# Substitutions in a minibinder against a PIN domain protein

The target was a putative nucleic acid-binding protein from Bacillota that contains a PIN domain.

Target sequence: MARDIPFGISPYIFQEILQGARNEKEYRQLRDYLSTQTIYFLPEEKATYEKAARLYFDLRRKGITPRSTIDILIALTAMEYRLLLLHNDRDFDLMAEQVDALQILKMI

Starting minibinder, 79 residues: MSLLLFVKRENKDGGEEIVRIIEELEKLDDDEKIKRIKELVEEARKEGNPDMIVFLAIYSIFRTSRRVAREILDFILSQ

In silico complex, binder last:
């Protein structure tokens, strides 16, 4: 069987999963489970959100409108940490075509 | 919300294995998904591969029906 496959998550996925917990016990179990994965944070400063805004602005001028601010922040995270973004969403493929710094793992 | 994971470039081969697993699972109906994901969880437990189990939990939440996700989460968390 394959080796351990280390991957990381965004804080938005972490939040989304915990929000879906059905009760207190499940909330704690999911929190503990997810805590084994690296969570990649963007710096909490004005410059981060200015970069996100610039990315959105540049994409829009190229005819690509990201669906949400969260998608832009996730893309920025991958770019800042020089990570491959694994996704199954055509919108991220379109963004990666226009943004060299955004590298993806392509579905075959 | 879409399924979105970060993979370090040095781990690209492992990320590609995750991609292949997703592609396999996306072809399956709900009952087949439940069976296959449970098999993958058991294999990951035997091999001491906790990252695969976390991935399968996340995949189930974001990419499967509510029924499949509930079944898989109950299976994983009932430990």
């Amino acid at each position: 069987m394959a080796r351990d496959i280390p991957f990381g998550i965004s804080p938005y996925i972490f939040q989304e999963i915990l929000q879906g917990a059905r009760n207190e016990k499940e909330y704690r179990q999911l929190r503990d489970y997810l805590s084994t994965q690296t969570i990649y944070f963007l710096p909490e400063e004005k410059a981060t959100y200015e970069k996100a805004a610039r990315l959105y602005f540049d994409l829009r001028r190229k005819g690509i409108t990201p669906r949400s601010t969260i998608d832009i922040l996730i893309a920025l995270t991958a770019m800042e940490y020089r990570l491959l973004l694994l996704h199954n969403d055509r919108d991220f493929d379109l963004m990666a075509e226009q943004v060299d710094a955004l590298q993806i793992l392509k579905m075959i | 919300m879409s399924l979105l994971l970060f993979v370090k470039r040095e781990n690209k081969d492992g990320g590609e294995e995750i991609v292949r697993i997703i592609e396999e699972l996306e072809k399956l109906d709900d009952d087949e998904k439940i069976k296959r994901i449970k098999e993958l969880v058991e294999e990951a437990r035997k091999e001491g591969n906790p990252d695969m189990i976390v991935f399968l939990a996340i995949y189930s939440i974001f990419r499967t029906s509510r029924r499949v996700a509930r079944e898989i989460l109950d299976f994983i968390l009932s430990q």

In the starting model, a short binder strand (residues 4 to 7) made backbone hydrogen bonds to target Gly8, Leu84 and Leu86. The binder's first helix lay against target Ile5, Leu86 and the C-terminal residues. Its third and fourth helices covered a largely hydrophobic surface that included target Phe7, Ile17, Leu30, Tyr33 and Leu34.

All structures were computed, and every outcome came from comparing predicted interfaces rather than from measurement. Each variant was built on the reference, the best design up to that point, and judged against it.

## Variant 1: P50I

Binder Pro50, in the third helix, only grazed target Asp4. With isoleucine there, the design was predicted to bind better.

Ile50 rested against target Tyr33 and Thr36. The branched side chain probably helped by covering nonpolar surface that proline had not reached. This variant became the reference.

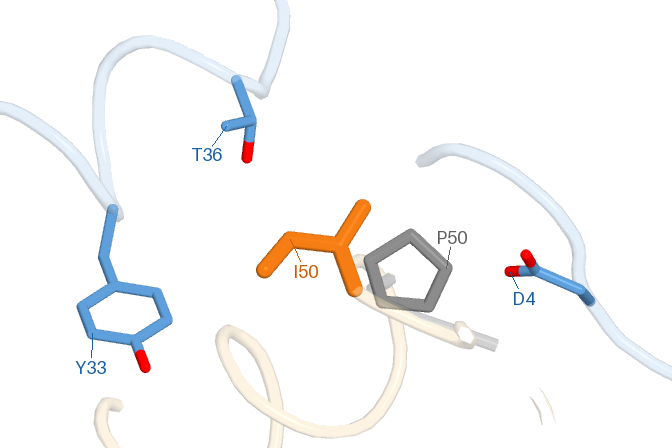
P50I, with the old side chain in gray, the new one in orange, and target Asp4, Tyr33 and Thr36 in blue. The close-ups each come from a single predicted structure, whose polar contacts are dashed; the text goes by what most predictions agree on, which may be fewer bonds.

## Variant 2: R45Y, D51N and R70F

Binder Arg45, in the second helix, brushed target Tyr33. Asp51, in the third, touched target Ile5 and hydrogen-bonded to Gln37, close to the like-charged Asp4. Arg70, in the fourth, lay against target Arg22 and formed a salt bridge with Glu26. The variant came out behind in the prediction and was dropped.

Tyr45 hydrogen-bonded to target Tyr33, and Asn51 to target Asp4, Gln37 and the Ile5 backbone. Phe70 stayed against target Arg22, but the salt bridge was gone, as was the contact of binder Ile50 with target Thr36. Such losses may have outweighed the new bonds and the relief of charge repulsion, although no substitution was tested alone.

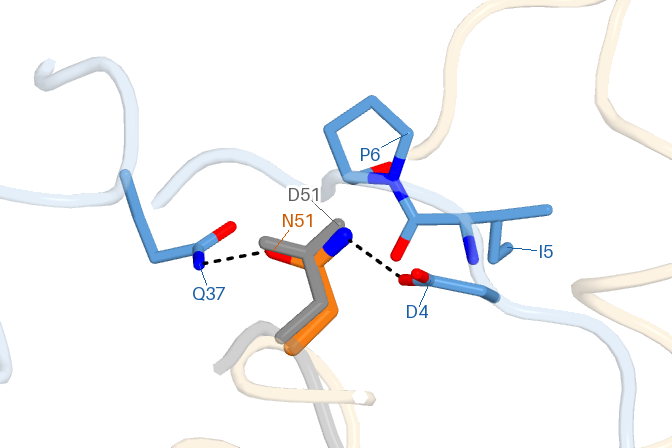
D51N beside target Asp4, Ile5, Pro6 and Gln37.

## Variant 3: L4R, N11S and V54S

On the binder strand, Leu4 sat among target Ile74, Leu85, His87 and Phe92. Loop residue Asn11 skimmed target Pro6, and Val54, in the third helix, met target Phe7, Tyr33 and Gln37. This combination ranked far worse and was discarded.

Arg4 formed salt bridges with target Glu16 and Asp71 but left Leu85 and His87, while binder Met1 lost its contacts with target Tyr12, Ile13 and Glu16. Ser54 hydrogen-bonded to target Gln37, and Ser11 changed little. Placing a charge among hydrophobic residues at position 4, or shrinking the nonpolar side chain at 54, could each have been costly.

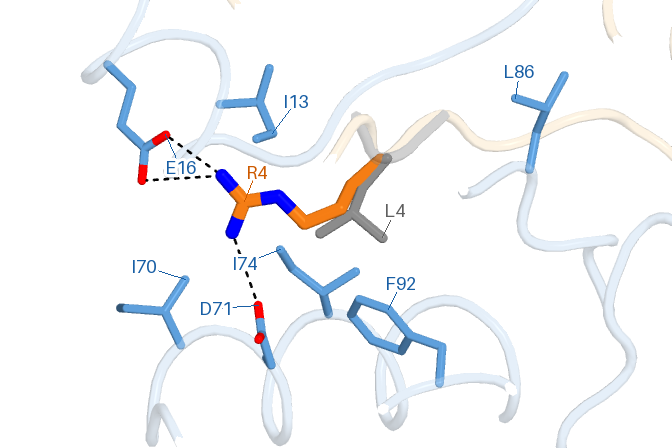
L4R among target Ile13, Glu16, Asp71, Ile74 and Phe92.

## Variant 4: R9H

Binder Arg9, in the loop after the strand, touched target Arg82 and Leu84 and hydrogen-bonded to the Arg82 backbone. Histidine ranked about the same, so the reference stood.

His9 kept the contact with target Leu84 and bonded to Gln103 instead, apparently an even exchange.

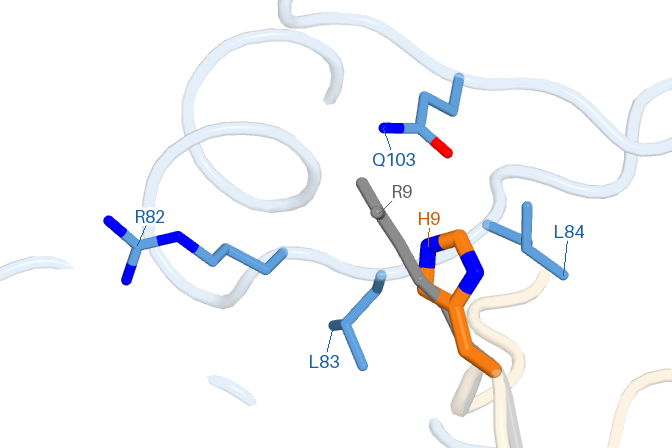
R9H near target Arg82, Leu84 and Gln103.

## Variant 5: K12E

Lys12, in the binder's first helix, leaned on target Leu84 and Leu105. The charge reversal came out level in the prediction and was not kept.

Glu12 retained only the contact with target Leu84. Neither side chain formed a salt bridge with the target, which may explain why charge mattered little.

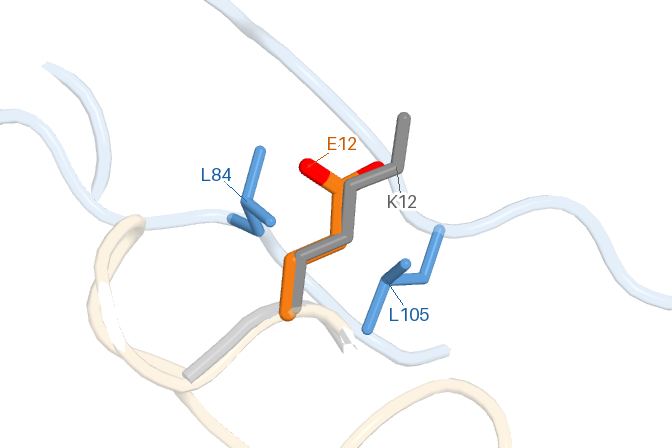
K12E next to target Leu84 and Leu105.

## Variant 6: N11W, I18W and D51W

Binder Asn11 lay at the edge of target Pro6, Ile18 in the first helix met target Leu86, and Asp51 touched target Ile5 and bonded to Gln37. With three tryptophans, the design was predicted to bind far worse and was set aside.

The rings found contacts among target Ile5, Pro6, Phe7 and Leu86. However, position 51 lost its hydrogen bond, binder Leu5 left target Phe7, and binder Met1 left target Tyr12 and Ile13. So much bulk in one region probably disturbed the existing fit.

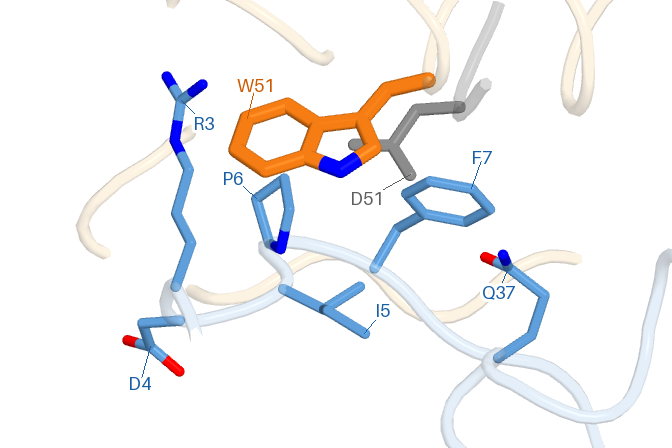
D51W with target Asp4, Ile5, Pro6, Phe7 and Gln37.

## Variant 7: I58P

Binder Ile58, within the third helix, nestled against target Phe7 and Leu34. Proline came out far behind in the prediction, and isoleucine stayed.

Pro58 made only a glancing contact with target Ile17, and binder Ile50 lost target Tyr33 and Thr36. Proline lacks the amide hydrogen needed within a helix, so it probably distorted this segment as well as removing a hydrophobic contact.

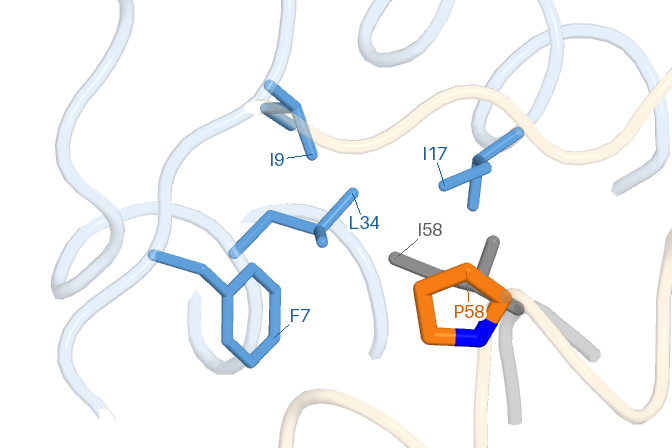
I58P amid target Phe7, Ile9, Ile17 and Leu34.

## Variant 8: F6R, E17Y and E47D

Phe6, on the binder strand, paired its backbone with target Gly8 and filled a pocket whose lining included target Ile9, Tyr40, Ile74, Ala78 and Leu83. Binder Glu17 and Glu47, in the first and second helices, scarcely reached target Arg3. The variant ranked far worse and was rejected.

The binder shifted on the target. Arg6 kept only target Leu83 from the pocket, and its backbone paired with Pro6 instead. Tyr17 lay against target Arg3, while Asp47 had no stable contact. A charge ill suited to the hydrophobic pocket is the likeliest cause, though F6R was not isolated.

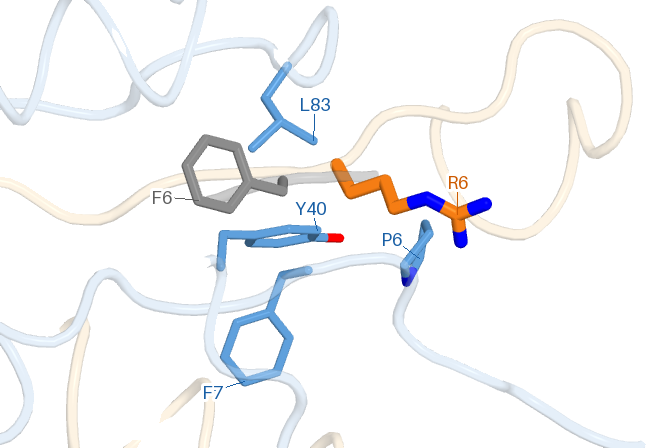
F6R, with the old binder laid onto the new pose, near target Pro6, Phe7, Tyr40 and Leu83.

## Variant 9: K8R

Binder Lys8, just past the strand, lightly touched target Tyr40, Leu83 and Leu84. Predicted binding was essentially unchanged with arginine, and lysine remained.

Arg8 was similarly loose beside target Tyr40 and Leu83, suggesting that neither side chain contributed much.

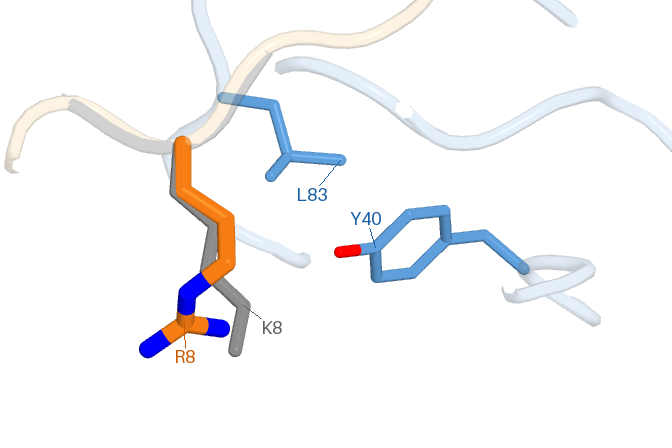
K8R beside target Tyr40 and Leu83.

## Variant 10: N49S

Asn49, in the loop before the binder's third helix, hydrogen-bonded to the backbone of target Arg3 and touched Asp4. Serine ranked on a par with it and was not adopted.

Ser49 hardly reached either residue, but binder Asp51 gained a bond to the backbone of target Ile5, which may have compensated.

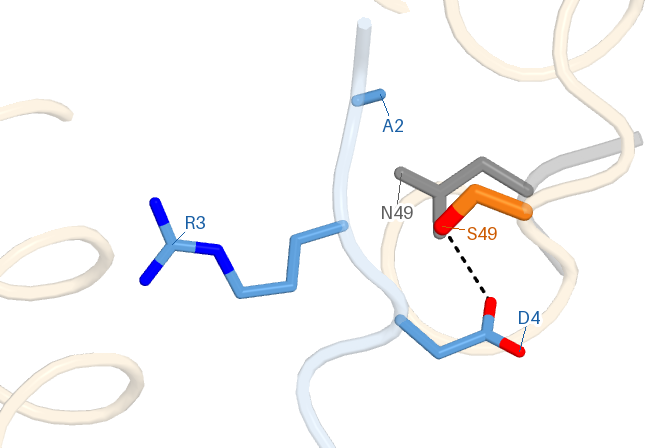
N49S near target Ala2, Arg3 and Asp4.

## Variant 11: I50E

Binder Ile50, carried forward from the first variant, covered target Tyr33 and Thr36. The glutamate variant was predicted to bind worse, so isoleucine was retained.

Glu50 kept just a faint contact with target Tyr33. Together with the proline comparison, this suggested that the position benefits from nonpolar contact with this patch.

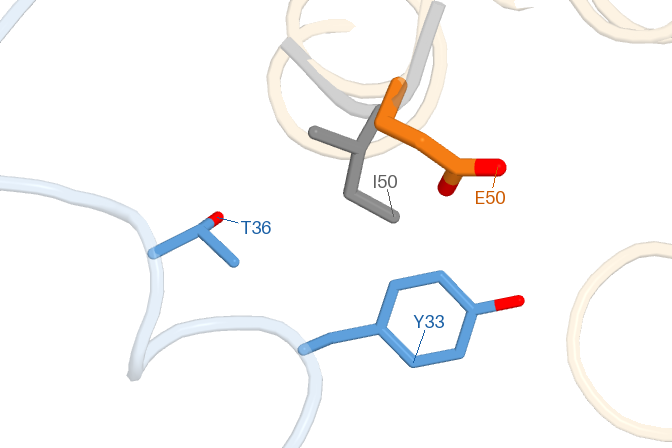
I50E with target Tyr33 and Thr36.

## Variant 12: F6Y, R9M and E23D

Binder Phe6 occupied its pocket, Arg9 bonded to the backbone of target Arg82, and Glu23, in the first helix, touched target Ile108. The variant came out about even in the prediction, leaving the reference in place.

Tyr6 preserved the pocket contacts and added a hydrogen bond to the backbone of target Ile74. Met9 lay against target Leu84 and Gln103 without the Arg82 bond, and Asp23 drew back from target Ile108. The pocket appeared to accept either aromatic ring, although small gains and losses may have cancelled.

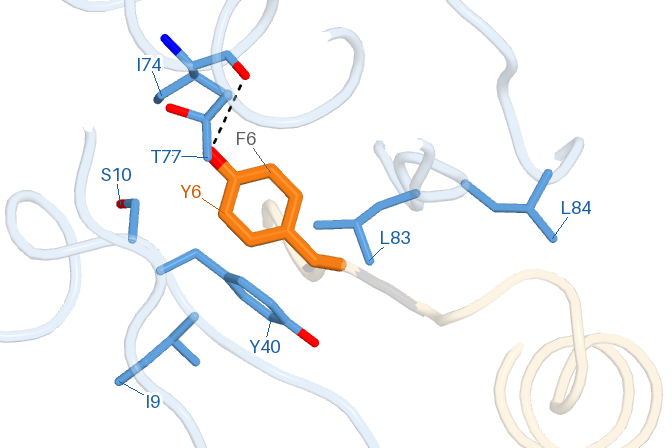
F6Y among target Ile9, Tyr40, Ile74, Thr77 and Leu83.

## Variant 13: E23F, I58Y and L77A

Binder Glu23 met target Ile108, and Ile58 met target Phe7 and Leu34. Leu77, in the fourth helix, fitted against target Glu26, Gln29, Leu30 and Tyr33. The prediction put this variant far behind, and it was not carried forward.

Phe23 found no lasting partner, Tyr58 contacted target Ile13 and Ile17 instead, and Ala77 only grazed target Lys25 and Gln29. Binder Met1 and Phe62 both lost target Ile13. Crowding at position 58 and lost nonpolar contact at 77 are plausible causes that cannot be separated here.

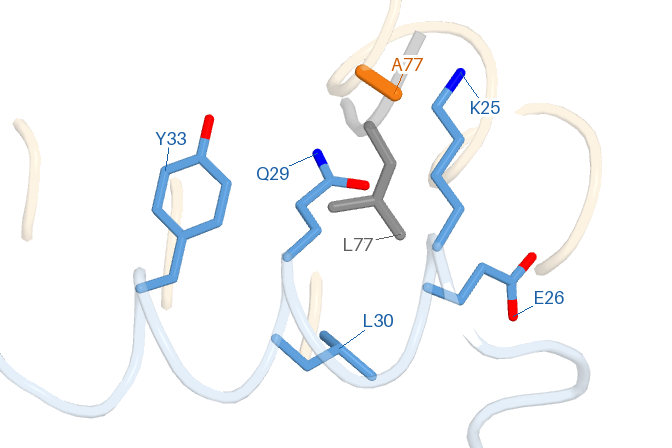
L77A near target Lys25, Glu26, Gln29, Leu30 and Tyr33.

## Variant 14: L4Q, V7I and R63A

Binder Leu4 contacted target Ile74, Leu85, His87 and Phe92. Val7, also on the strand, paired with the backbone of target Leu84 and touched Leu105. Arg63, in the third helix, rested on target Asn88. The variant came out ahead in the prediction and became the reference.

Ile7 kept valine's contacts and also reached target Phe7. Gln4 retained target Ile74 and Phe92, Ala63 scarcely met target Asn88, and binder Asp51 gained a bond to the target Ile5 backbone. The added contact with Phe7 may have helped, but the other two positions lost contacts, and the gain cannot be assigned to one substitution.

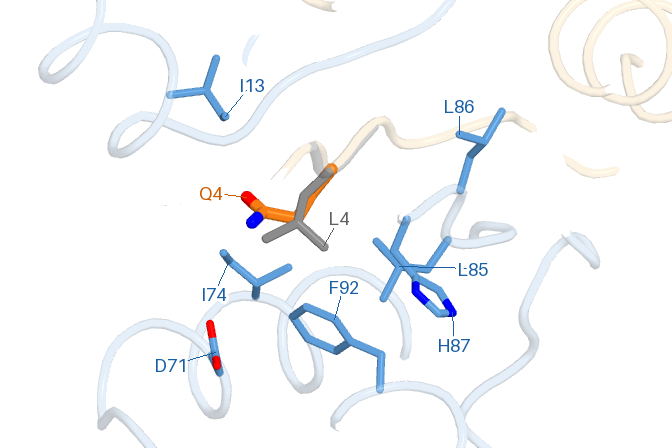
L4Q among target Ile74, Leu85, His87 and Phe92.

## Variant 15: L3F, L5V and I18M

Binder Leu3, just before the strand, made backbone hydrogen bonds with target Asn88. Leu5 paired with target Leu86 and touched Phe7, while Ile18 met target Ile5 and Leu86. The variant ranked alongside the new reference and did not replace it.

The backbone bonds persisted. Phe3 added target Leu86 and His87, Val5 added target Leu86, and Met18 added target Phe7. Losses elsewhere, including that between binder Val19 and target Leu86, may have offset these gains.

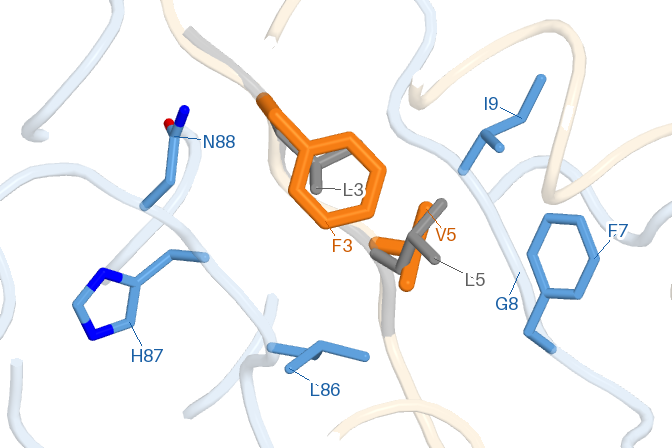
L5V and L3F beside target Phe7, Leu86, His87 and Asn88.

## Variant 16: I22K

Ile22, in the binder's first helix, touched target Met107. The lysine variant was predicted to bind about as well and was not kept.

Lys22 lay against target Asn88 instead, suggesting that the Met107 contact was replaceable.

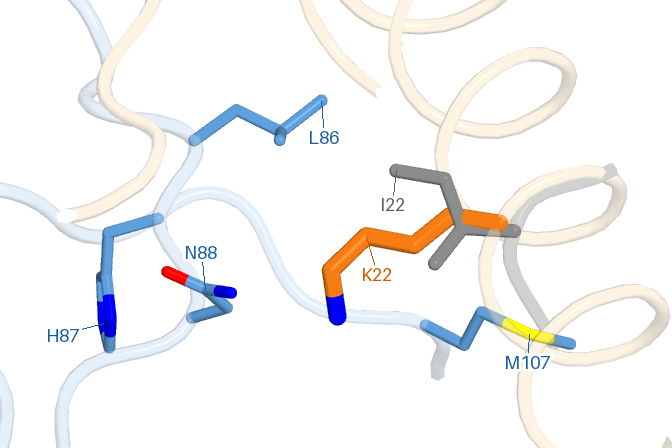
I22K near target Leu86, His87, Asn88 and Met107.

## Variant 17: L5V, K8P and A57M

Binder Leu5 touched target Phe7 and paired with Leu86, Lys8 brushed target Tyr40 and Leu83, and Ala57, in the third helix, had no consistent target contact. The ranking hardly moved, and the reference stood.

Val5 added side-chain contact with target Leu86, Pro8 settled on target Leu83, and Met57 reached target Leu30, Tyr33 and Leu34. Binder Gln4, Glu17 and Val19 each lost a partner, so contact may have been redistributed with little net benefit.

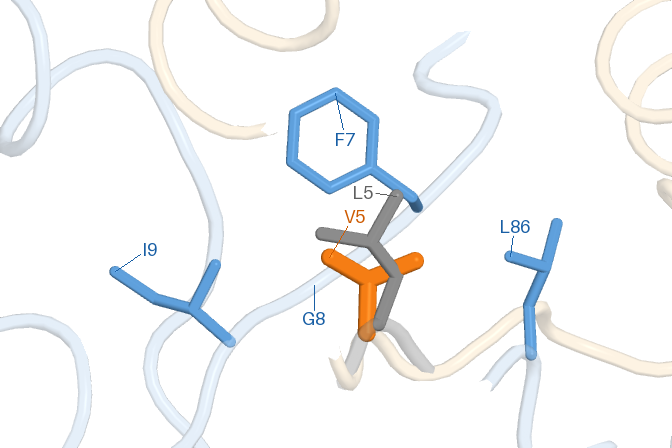
L5V with target Phe7, Gly8, Ile9 and Leu86.

## The final design

The best design was variant 14, carrying P50I, L4Q, V7I and R63A. It ranked far better than the starting design, and its interface was predicted with confidence.

Final sequence: MSLQLFIKRENKDGGEEIVRIIEELEKLDDDEKIKRIKELVEEARKEGNIDMIVFLAIYSIFATSRRVAREILDFILSQ

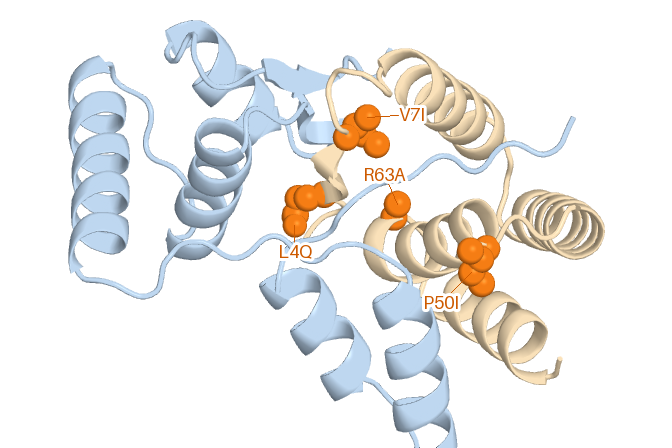
The final complex, with the target in pale blue, the binder in pale orange, and side chains that differ from the start as orange spheres.

## What this target wants from a binder

The predictions favor a binder strand whose backbone pairs with target Gly8, Leu84 and Leu86, with phenylalanine or tyrosine at position 6 filling the hydrophobic pocket. Aliphatic residues at binder positions 5 and 7 suit target Phe7. Glutamine at 4, isoleucine at 7 and alanine at 63 were favored as a set.

On the helices, the predictions favor nonpolar side chains of moderate size. The clearest evidence is for binder Ile50 against target Tyr33 and Thr36. Binder Val54, Ile58 and Leu77 cover the adjoining surface around target Phe7, Leu30, Tyr33 and Leu34 and appear worth keeping, as do the polar links from binder Asp51 to target Gln37 and from binder Arg70 to target Glu26. Binder positions 8, 9, 12, 22 and 49 tolerated the changes tried.

The predictions disfavor proline at binder position 58 and glutamate at 50. With less certainty, because the substitutions came in groups, they also argue against arginine at 4 or 6, small side chains at 54 or 77, tyrosine at 58, and several tryptophans crowded around target Pro6 and Phe7.